A minibinder for quinol monooxygenase YgiN

The target was the bacterial quinol monooxygenase YgiN.

Target sequence: MSKQALFIRHQAKPGCRDDVRRVWETFVKPRAAANPGHEAYYFCYDEGDPDTICVFQLYSSKEAMDAFLAGEWYPDYLKAVGEVVAAPPQISPAGLVWQKG

Starting binder sequence: SIKERLEELARVLEKVIKRSTKLGALAKNGLLNAAIFFEIFAEKGDKMTAEDYREAFAWFRYLREILENNPMEEEDREEIMKALEKAEEMAKQQ

This is the structural model for those sequences.
Amino acid sequence: MSKQALFIRHQAKPGCRDDVRRVWETFVKPRAAANPGHEAYYFCYDEGDPDTICVFQLYSSKEAMDAFLAGEWYPDYLKAVGEVVAAPPQISPAGLVWQKG
Amino acid sequence: SIKERLEELARVLEKVIKRSTKLGALAKNGLLNAAIFFEIFAEKGDKMTAEDYREAFAWFRYLREILENNPMEEEDREEIMKALEKAEEMAKQQ
């Protein structure tokens, strides 16, 4: 079965990138850290744009991604982060072809 | 009013999220994200700024992309599109 990747860019409101991170740390980080379905999660600050966050996620399967996204906590996360983002996320779902390691 | 149009759009999105069997989880979360955003702007109503409207148009485009690129019941697609068009048309008049 092919592993499922997500490449995501988030746009924070001006000056709010740390606020987006704090919301993410409250709702997403502990759940991602505990999730056996996540093989990788990188939460990164874009170095060229101080309001942009880059995220990469790798799931063991599409079903694992579906299960994480279906978490009952997710609407609360989206409500909280919606106050500090300036635009819809840019999301590129992708199938893994090769991975080092 | 813009408030009423955005509230109706959010309600339609939430209804489709609950009832759709063809939408995948990623698409449903996209619809949920859009619905939450439209509720935030509906709360502002007549207090929406020019920047708020620019953001709302970005979310209208985002919603269209989900509708175009994902399988869903045609009744659901049509119902969302109708509510979206009404909200967008009113937003253009602002």

Every structure and outcome here was predicted by a model, and none was checked by experiment.

Step 1. The mutations L26V, N29G and I36P made the starting design far less likely to bind, by the model. Originally, binder Leu26 lay against target Leu69 and Pro93, binder Asn29 hydrogen-bonded to the Leu69 backbone, and binder Ile36 met target Leu78 and Lys79. Afterwards, the binder could not be placed reliably. Glycine and proline may have destabilized its second helix, which held all three positions.

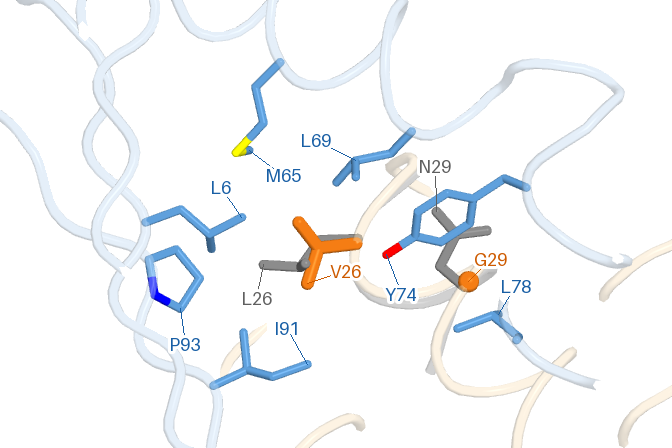
L26V and N29G near target Leu69, Tyr74 and Pro93, with old side chains gray, new ones orange and target residues blue. The close-ups each come from a single predicted structure, whose polar contacts are dashed; the description keeps to bonds found in a majority of the models.

Step 2. With A25E, the predicted chance of binding stayed about the same. Like alanine, the glutamate touched target Asp66, though it offered no complementary charge, and binder Asn29 lost its hold on target Leu69. The starting design stayed.

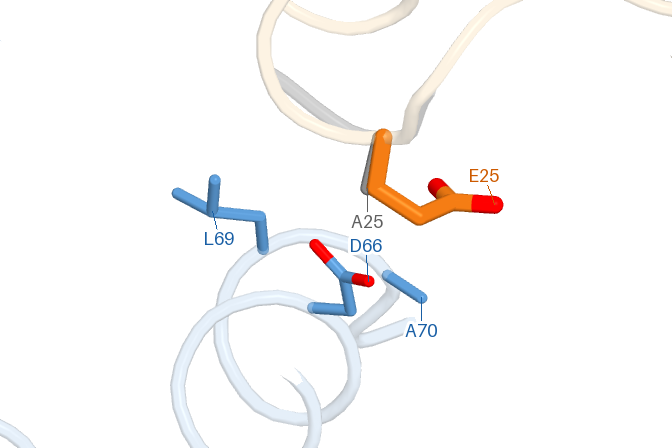
A25E beside target Asp66, Leu69 and Ala70.

Step 3. N33Y made binding more likely, by the model. In the binder's second helix, asparagine had reached only target Leu78, whereas tyrosine also reached Val81 and Pro89. An aromatic ring probably covered this nonpolar patch better than a short amide could. Elsewhere, binder Ala25 gained contact with target Leu69 and Ala70, while binder Asn29 and Glu55 lost some packing. This became the best design so far.

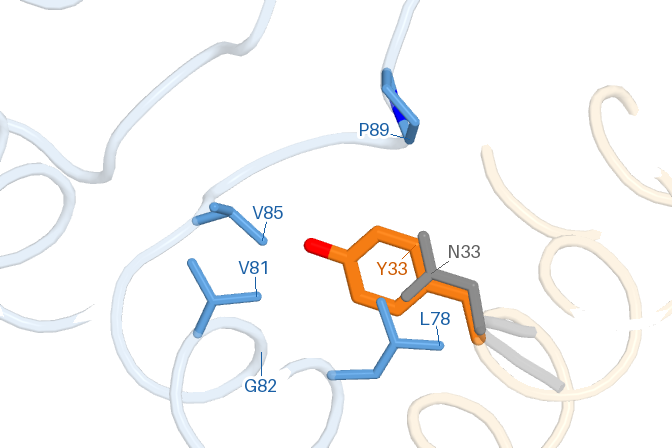
N33Y facing target Leu78, Val81 and Pro89.

Step 4. Y33S lowered the modelled likelihood of binding and was dropped. Serine merely grazed target Leu78 and gave up Val81 and Pro89, supporting the idea that this position needed bulk to span the patch.

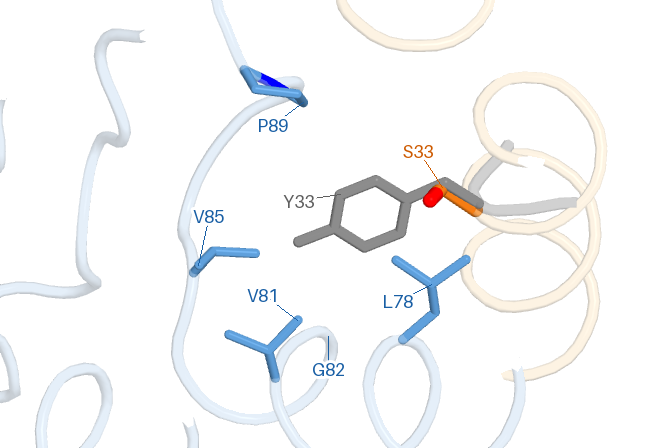
Y33S facing target Leu78, Val81 and Pro89.

Step 5. Together, A25P and Y33F gave a design the model considered more likely to bind. Proline kept alanine's contacts with target Asp66, Leu69 and Ala70, and sat near the start of the second helix, where its rigid ring is often tolerated. Phenylalanine kept tyrosine's partners and added target Gly82. Either mutation could have helped, and both entered the best design so far.

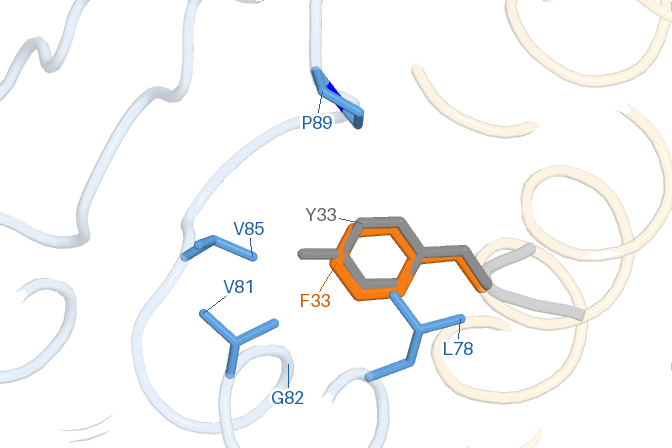
Y33F among target Leu78, Val81, Gly82 and Pro89.

Step 6. F33Y with E89A left the design about as likely to bind, by the model, and neither was kept. Tyrosine lost the contact with target Gly82, while binder position 89, in the fourth helix, had no lasting target contact in either form. Position 33 seemed to accept either ring.

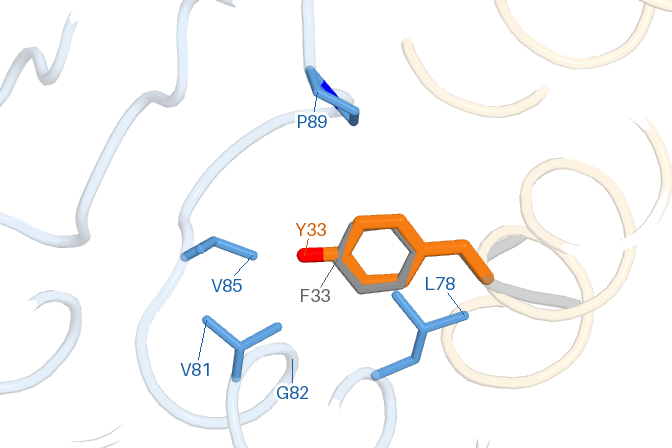
F33Y among target Leu78, Val81, Gly82 and Pro89.

Step 7. After P25Q, I36E and A58F, binding was predicted to be far less likely, and the set was discarded. Glutamine retained proline's partners, and phenylalanine in the third helix touched target Ala87 as well as Pro88. Binder Glu36 hydrogen-bonded to the backbone of target Lys79 but lost isoleucine's contact with Leu78. Trading that nonpolar contact for a charge may have hurt, though no mutation was tested alone.

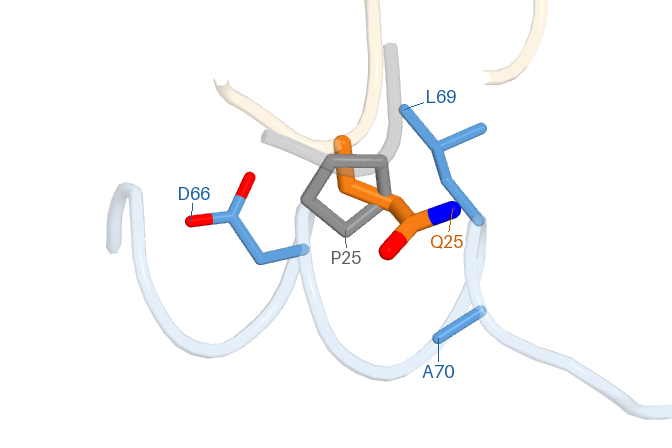
P25Q beside target Asp66, Leu69 and Ala70.

Step 8. E55Q and Y62W, both in the third helix, made little difference to the predicted chance of binding. Glutamine hydrogen-bonded to the backbone of target Ala86, which glutamate had only brushed. Tryptophan added target Ile91 to tyrosine's contacts with Pro88 and Pro89. The extra contacts brought no evident benefit, and the pair was left behind.

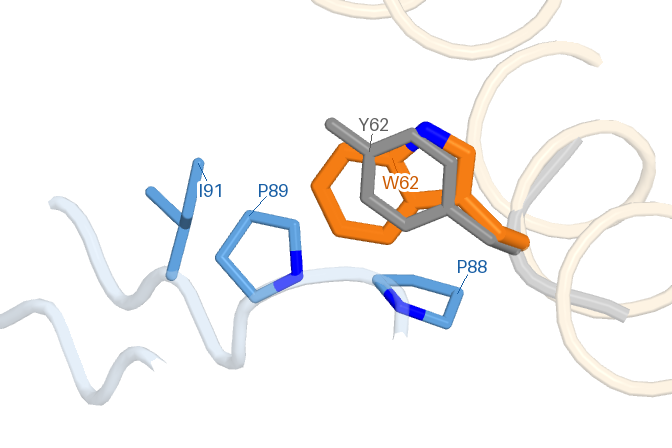
Y62W near target Pro88, Pro89 and Ile91.

Step 9. N29L, F33I and I40Q left the design far less likely to bind, by the model, and were dropped. Binder Leu29 touched target Leu69, but its side chain could not make asparagine's hydrogen bond. Binder Ile33 lost the ring's reach to target Val81 and Gly82, while binder position 40 remained marginal. Binder Pro25 and Leu26 also lost target Leu69 and Ile91, respectively. The missing bond and ring were both plausible causes.

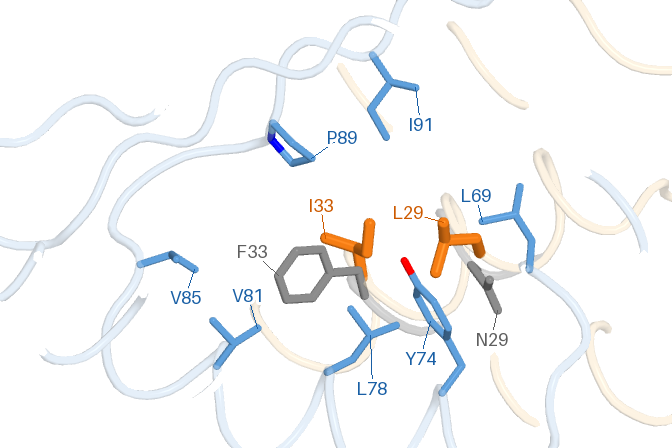
F33I and N29L near target Leu69, Tyr74, Leu78 and Val81.

Step 10. On its own, N29V made binding less likely in the model and was not kept. Valine still met target Tyr74 and Leu78, but the hydrogen bond to the Leu69 backbone disappeared, and binder Phe33 lost target Gly82. As with leucine, nonpolar contact apparently could not replace asparagine's polar anchor.

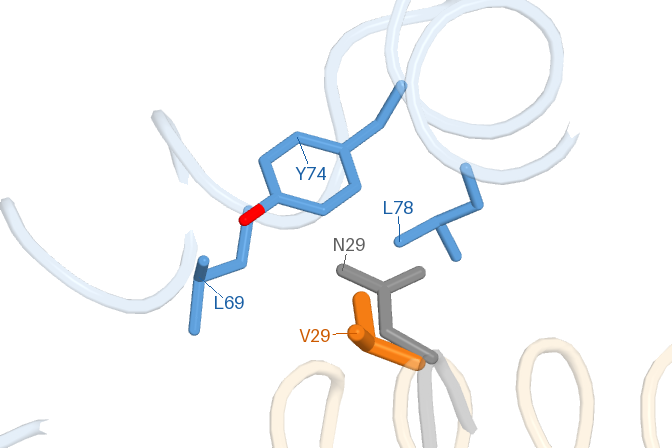
N29V near target Leu69, Tyr74 and Leu78.

Step 11. With L31M and Y62W, the modelled likelihood of binding hardly moved. Neither side chain at binder position 31 consistently engaged the target, and tryptophan again extended beyond target Pro88 and Pro89 to Ile91. The design from step 5 stayed.

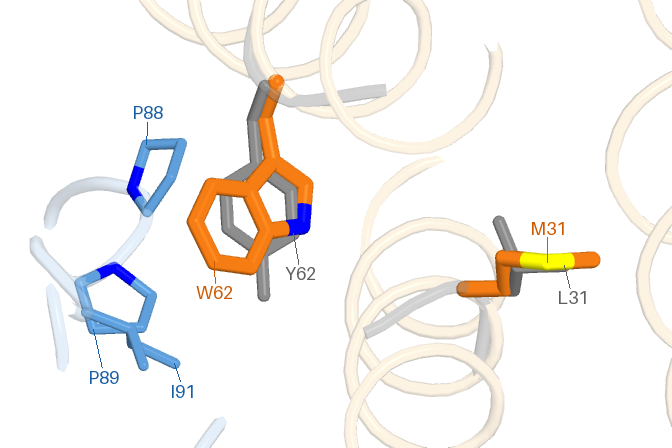
Y62W and L31M, shown with target Pro88, Pro89 and Ile91.

Step 12. P25F and W59Y made binding far less likely, by the model, and were discarded. Phenylalanine kept target Leu69 and Ala70 but lost Asp66. Tyrosine preserved tryptophan's contacts with target Ala87 and Pro88, adding a hydrogen bond to the Ala87 backbone. A bulky ring at binder position 25, a smaller one at 59, or both may have been responsible.

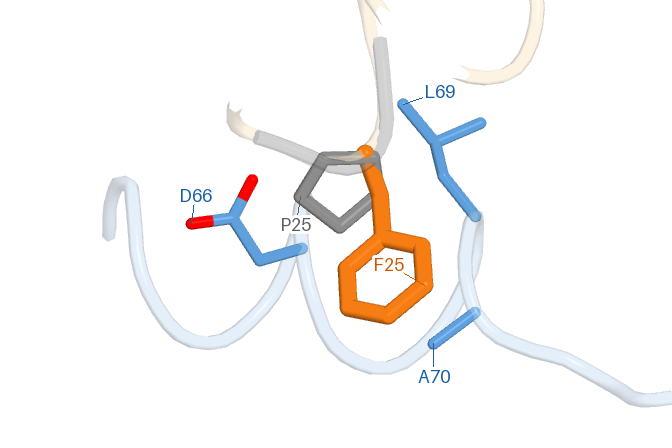
P25F beside target Asp66, Leu69 and Ala70.

Step 13. Combining F33Y, E55Q and Y62W left predicted binding about as likely as before, so none was retained. Tyrosine gave up target Gly82, and glutamine, like glutamate, only skimmed target Ala86. Tryptophan stayed against target Pro88 and Pro89 and hydrogen-bonded to the latter's backbone, with no net gain.

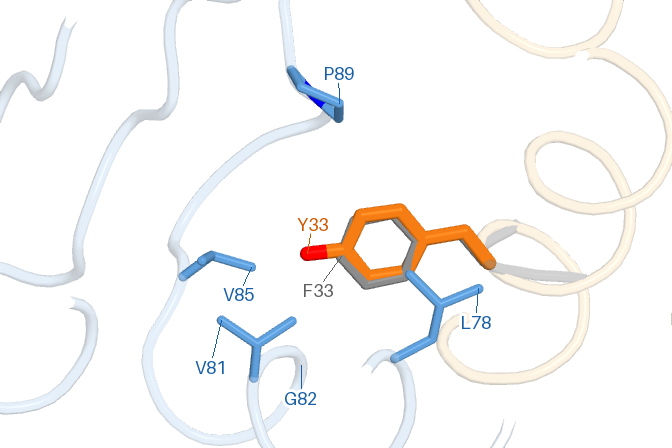
F33Y facing target Leu78, Val81, Gly82 and Pro89.

Step 14. For L32I, F33Y and E55Q, the model found much the same chance of binding. Isoleucine met target Pro75 and Leu78 just as leucine had, consistent with their similar chemistry. Tyrosine again lost target Gly82, and glutamine settled more firmly against target Ala86. The best design so far was unchanged.

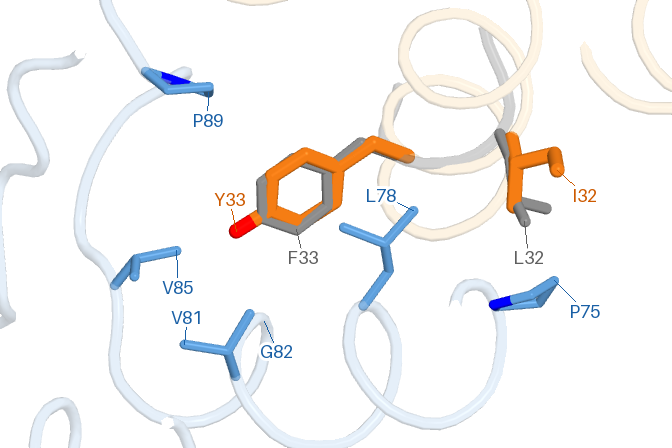
F33Y and L32I near target Pro75, Leu78 and Val81.

Step 15. T21K, F33Y and F37L made the design more likely to bind, by the model, and all were carried forward. Binder position 21, in a loop, had no lasting target contact before or after. Tyrosine lost target Gly82, and binder Leu37 only brushed that glycine, where phenylalanine had met both it and Val85. These losses did not explain the improvement. However, binder Glu55 gained a salt bridge to target Lys13 and firmer contact with Ala86, a possible indirect benefit that could not be traced to one mutation.

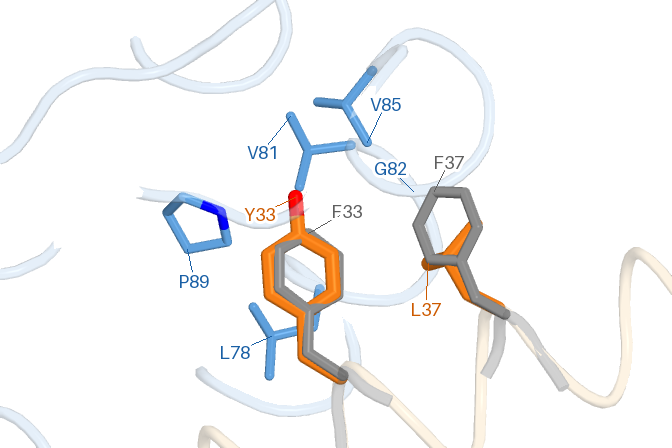
F33Y and F37L near target Val81, Gly82 and Val85.

Step 16. Y62F left the new best design so far about equally likely to bind in the model, and was not adopted. Phenylalanine kept target Pro88 and Pro89 and added Ile91, while binder Trp59 gained target Pro89. The tyrosine hydroxyl therefore seemed dispensable.

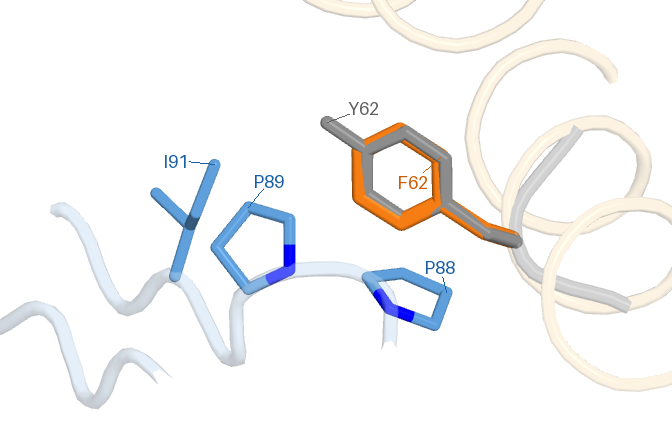
Y62F near target Pro88, Pro89 and Ile91.

Step 17. With L32P, E55K and Y62M, the predicted likelihood of binding fell sharply, and the set was dropped. Proline, within the second helix, lost target Pro75 and scarcely reached Leu78. Lysine replaced the salt bridge to target Lys13 with a pairing of positive charges, while methionine still met target Pro88 and Pro89. The binder shifted, moving its Pro25 from target Asp66, Leu69 and Ala70 to Gln4, Met65 and Pro93. Helix distortion and charge repulsion may both have contributed.

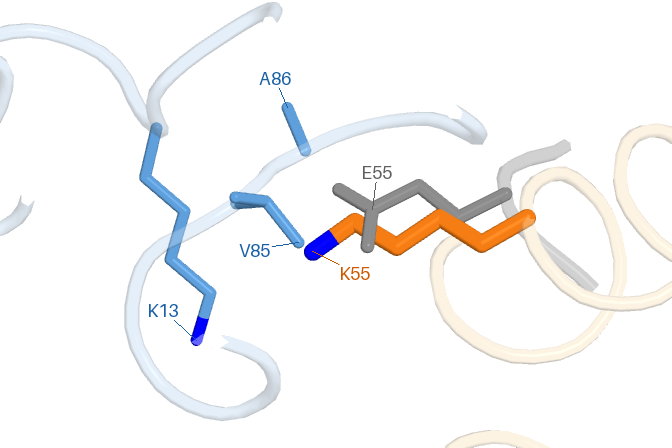
E55K near target Lys13, Val85 and Ala86.

Step 18. L32I and Y62F made binding neither clearly more nor less likely, by the model, and were not kept. Isoleucine preserved the contacts with target Pro75 and Leu78, and phenylalanine those with target Pro88 and Pro89, as conservative exchanges often do.

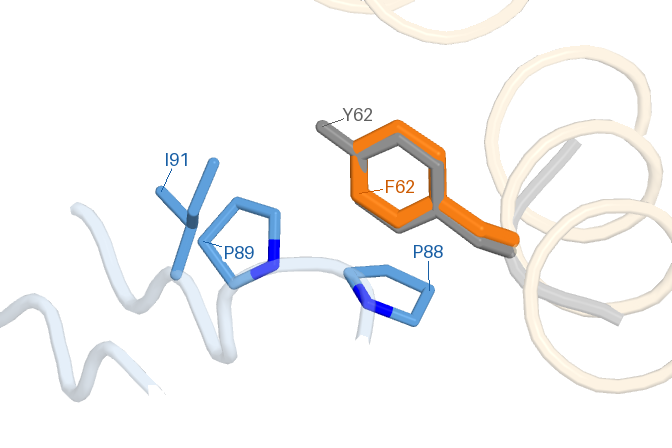
Y62F beside target Pro88, Pro89 and Ile91.

The best design overall came from step 15. It differed from the start by T21K, A25P, N33Y and F37L, was far more likely to bind by the model, and had a confidently predicted interface.

Final binder sequence: SIKERLEELARVLEKVIKRSKKLGPLAKNGLLYAAILFEIFAEKGDKMTAEDYREAFAWFRYLREILENNPMEEEDREEIMKALEKAEEMAKQQ

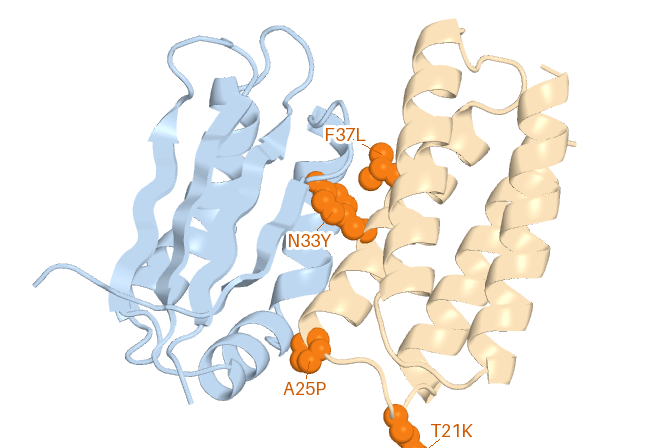
The final complex, with the target pale blue, the binder pale orange and side chains that differ from the start as orange spheres.

So what did this target want? On the binder's second helix, the predictions favored an aromatic ring at 33, over target Leu78, Val81 and Pro89, and asparagine at 29, bonded to the backbone of target Leu69. Around these, the binder supplied a compact Pro25 and aliphatic side chains at 26, 32 and 36, with leucine or isoleucine serving at 32.

On the third helix, the favored design set binder Ala58, Trp59 and Tyr62 against the target loop from Ala87 to Pro89, and other aromatic rings did about as well at 62. Binder Glu55 paired with target Lys13, although glutamine had been tolerated before that bridge appeared.

The predictions argued most directly against serine at binder position 33 and valine at 29. Combined mutations also suggested avoiding proline or glycine inside the second helix, a charge at 36, lysine at 55 and a bulky ring at 25. Added contacts or hydrogen bonds did not, by themselves, ensure a better prediction.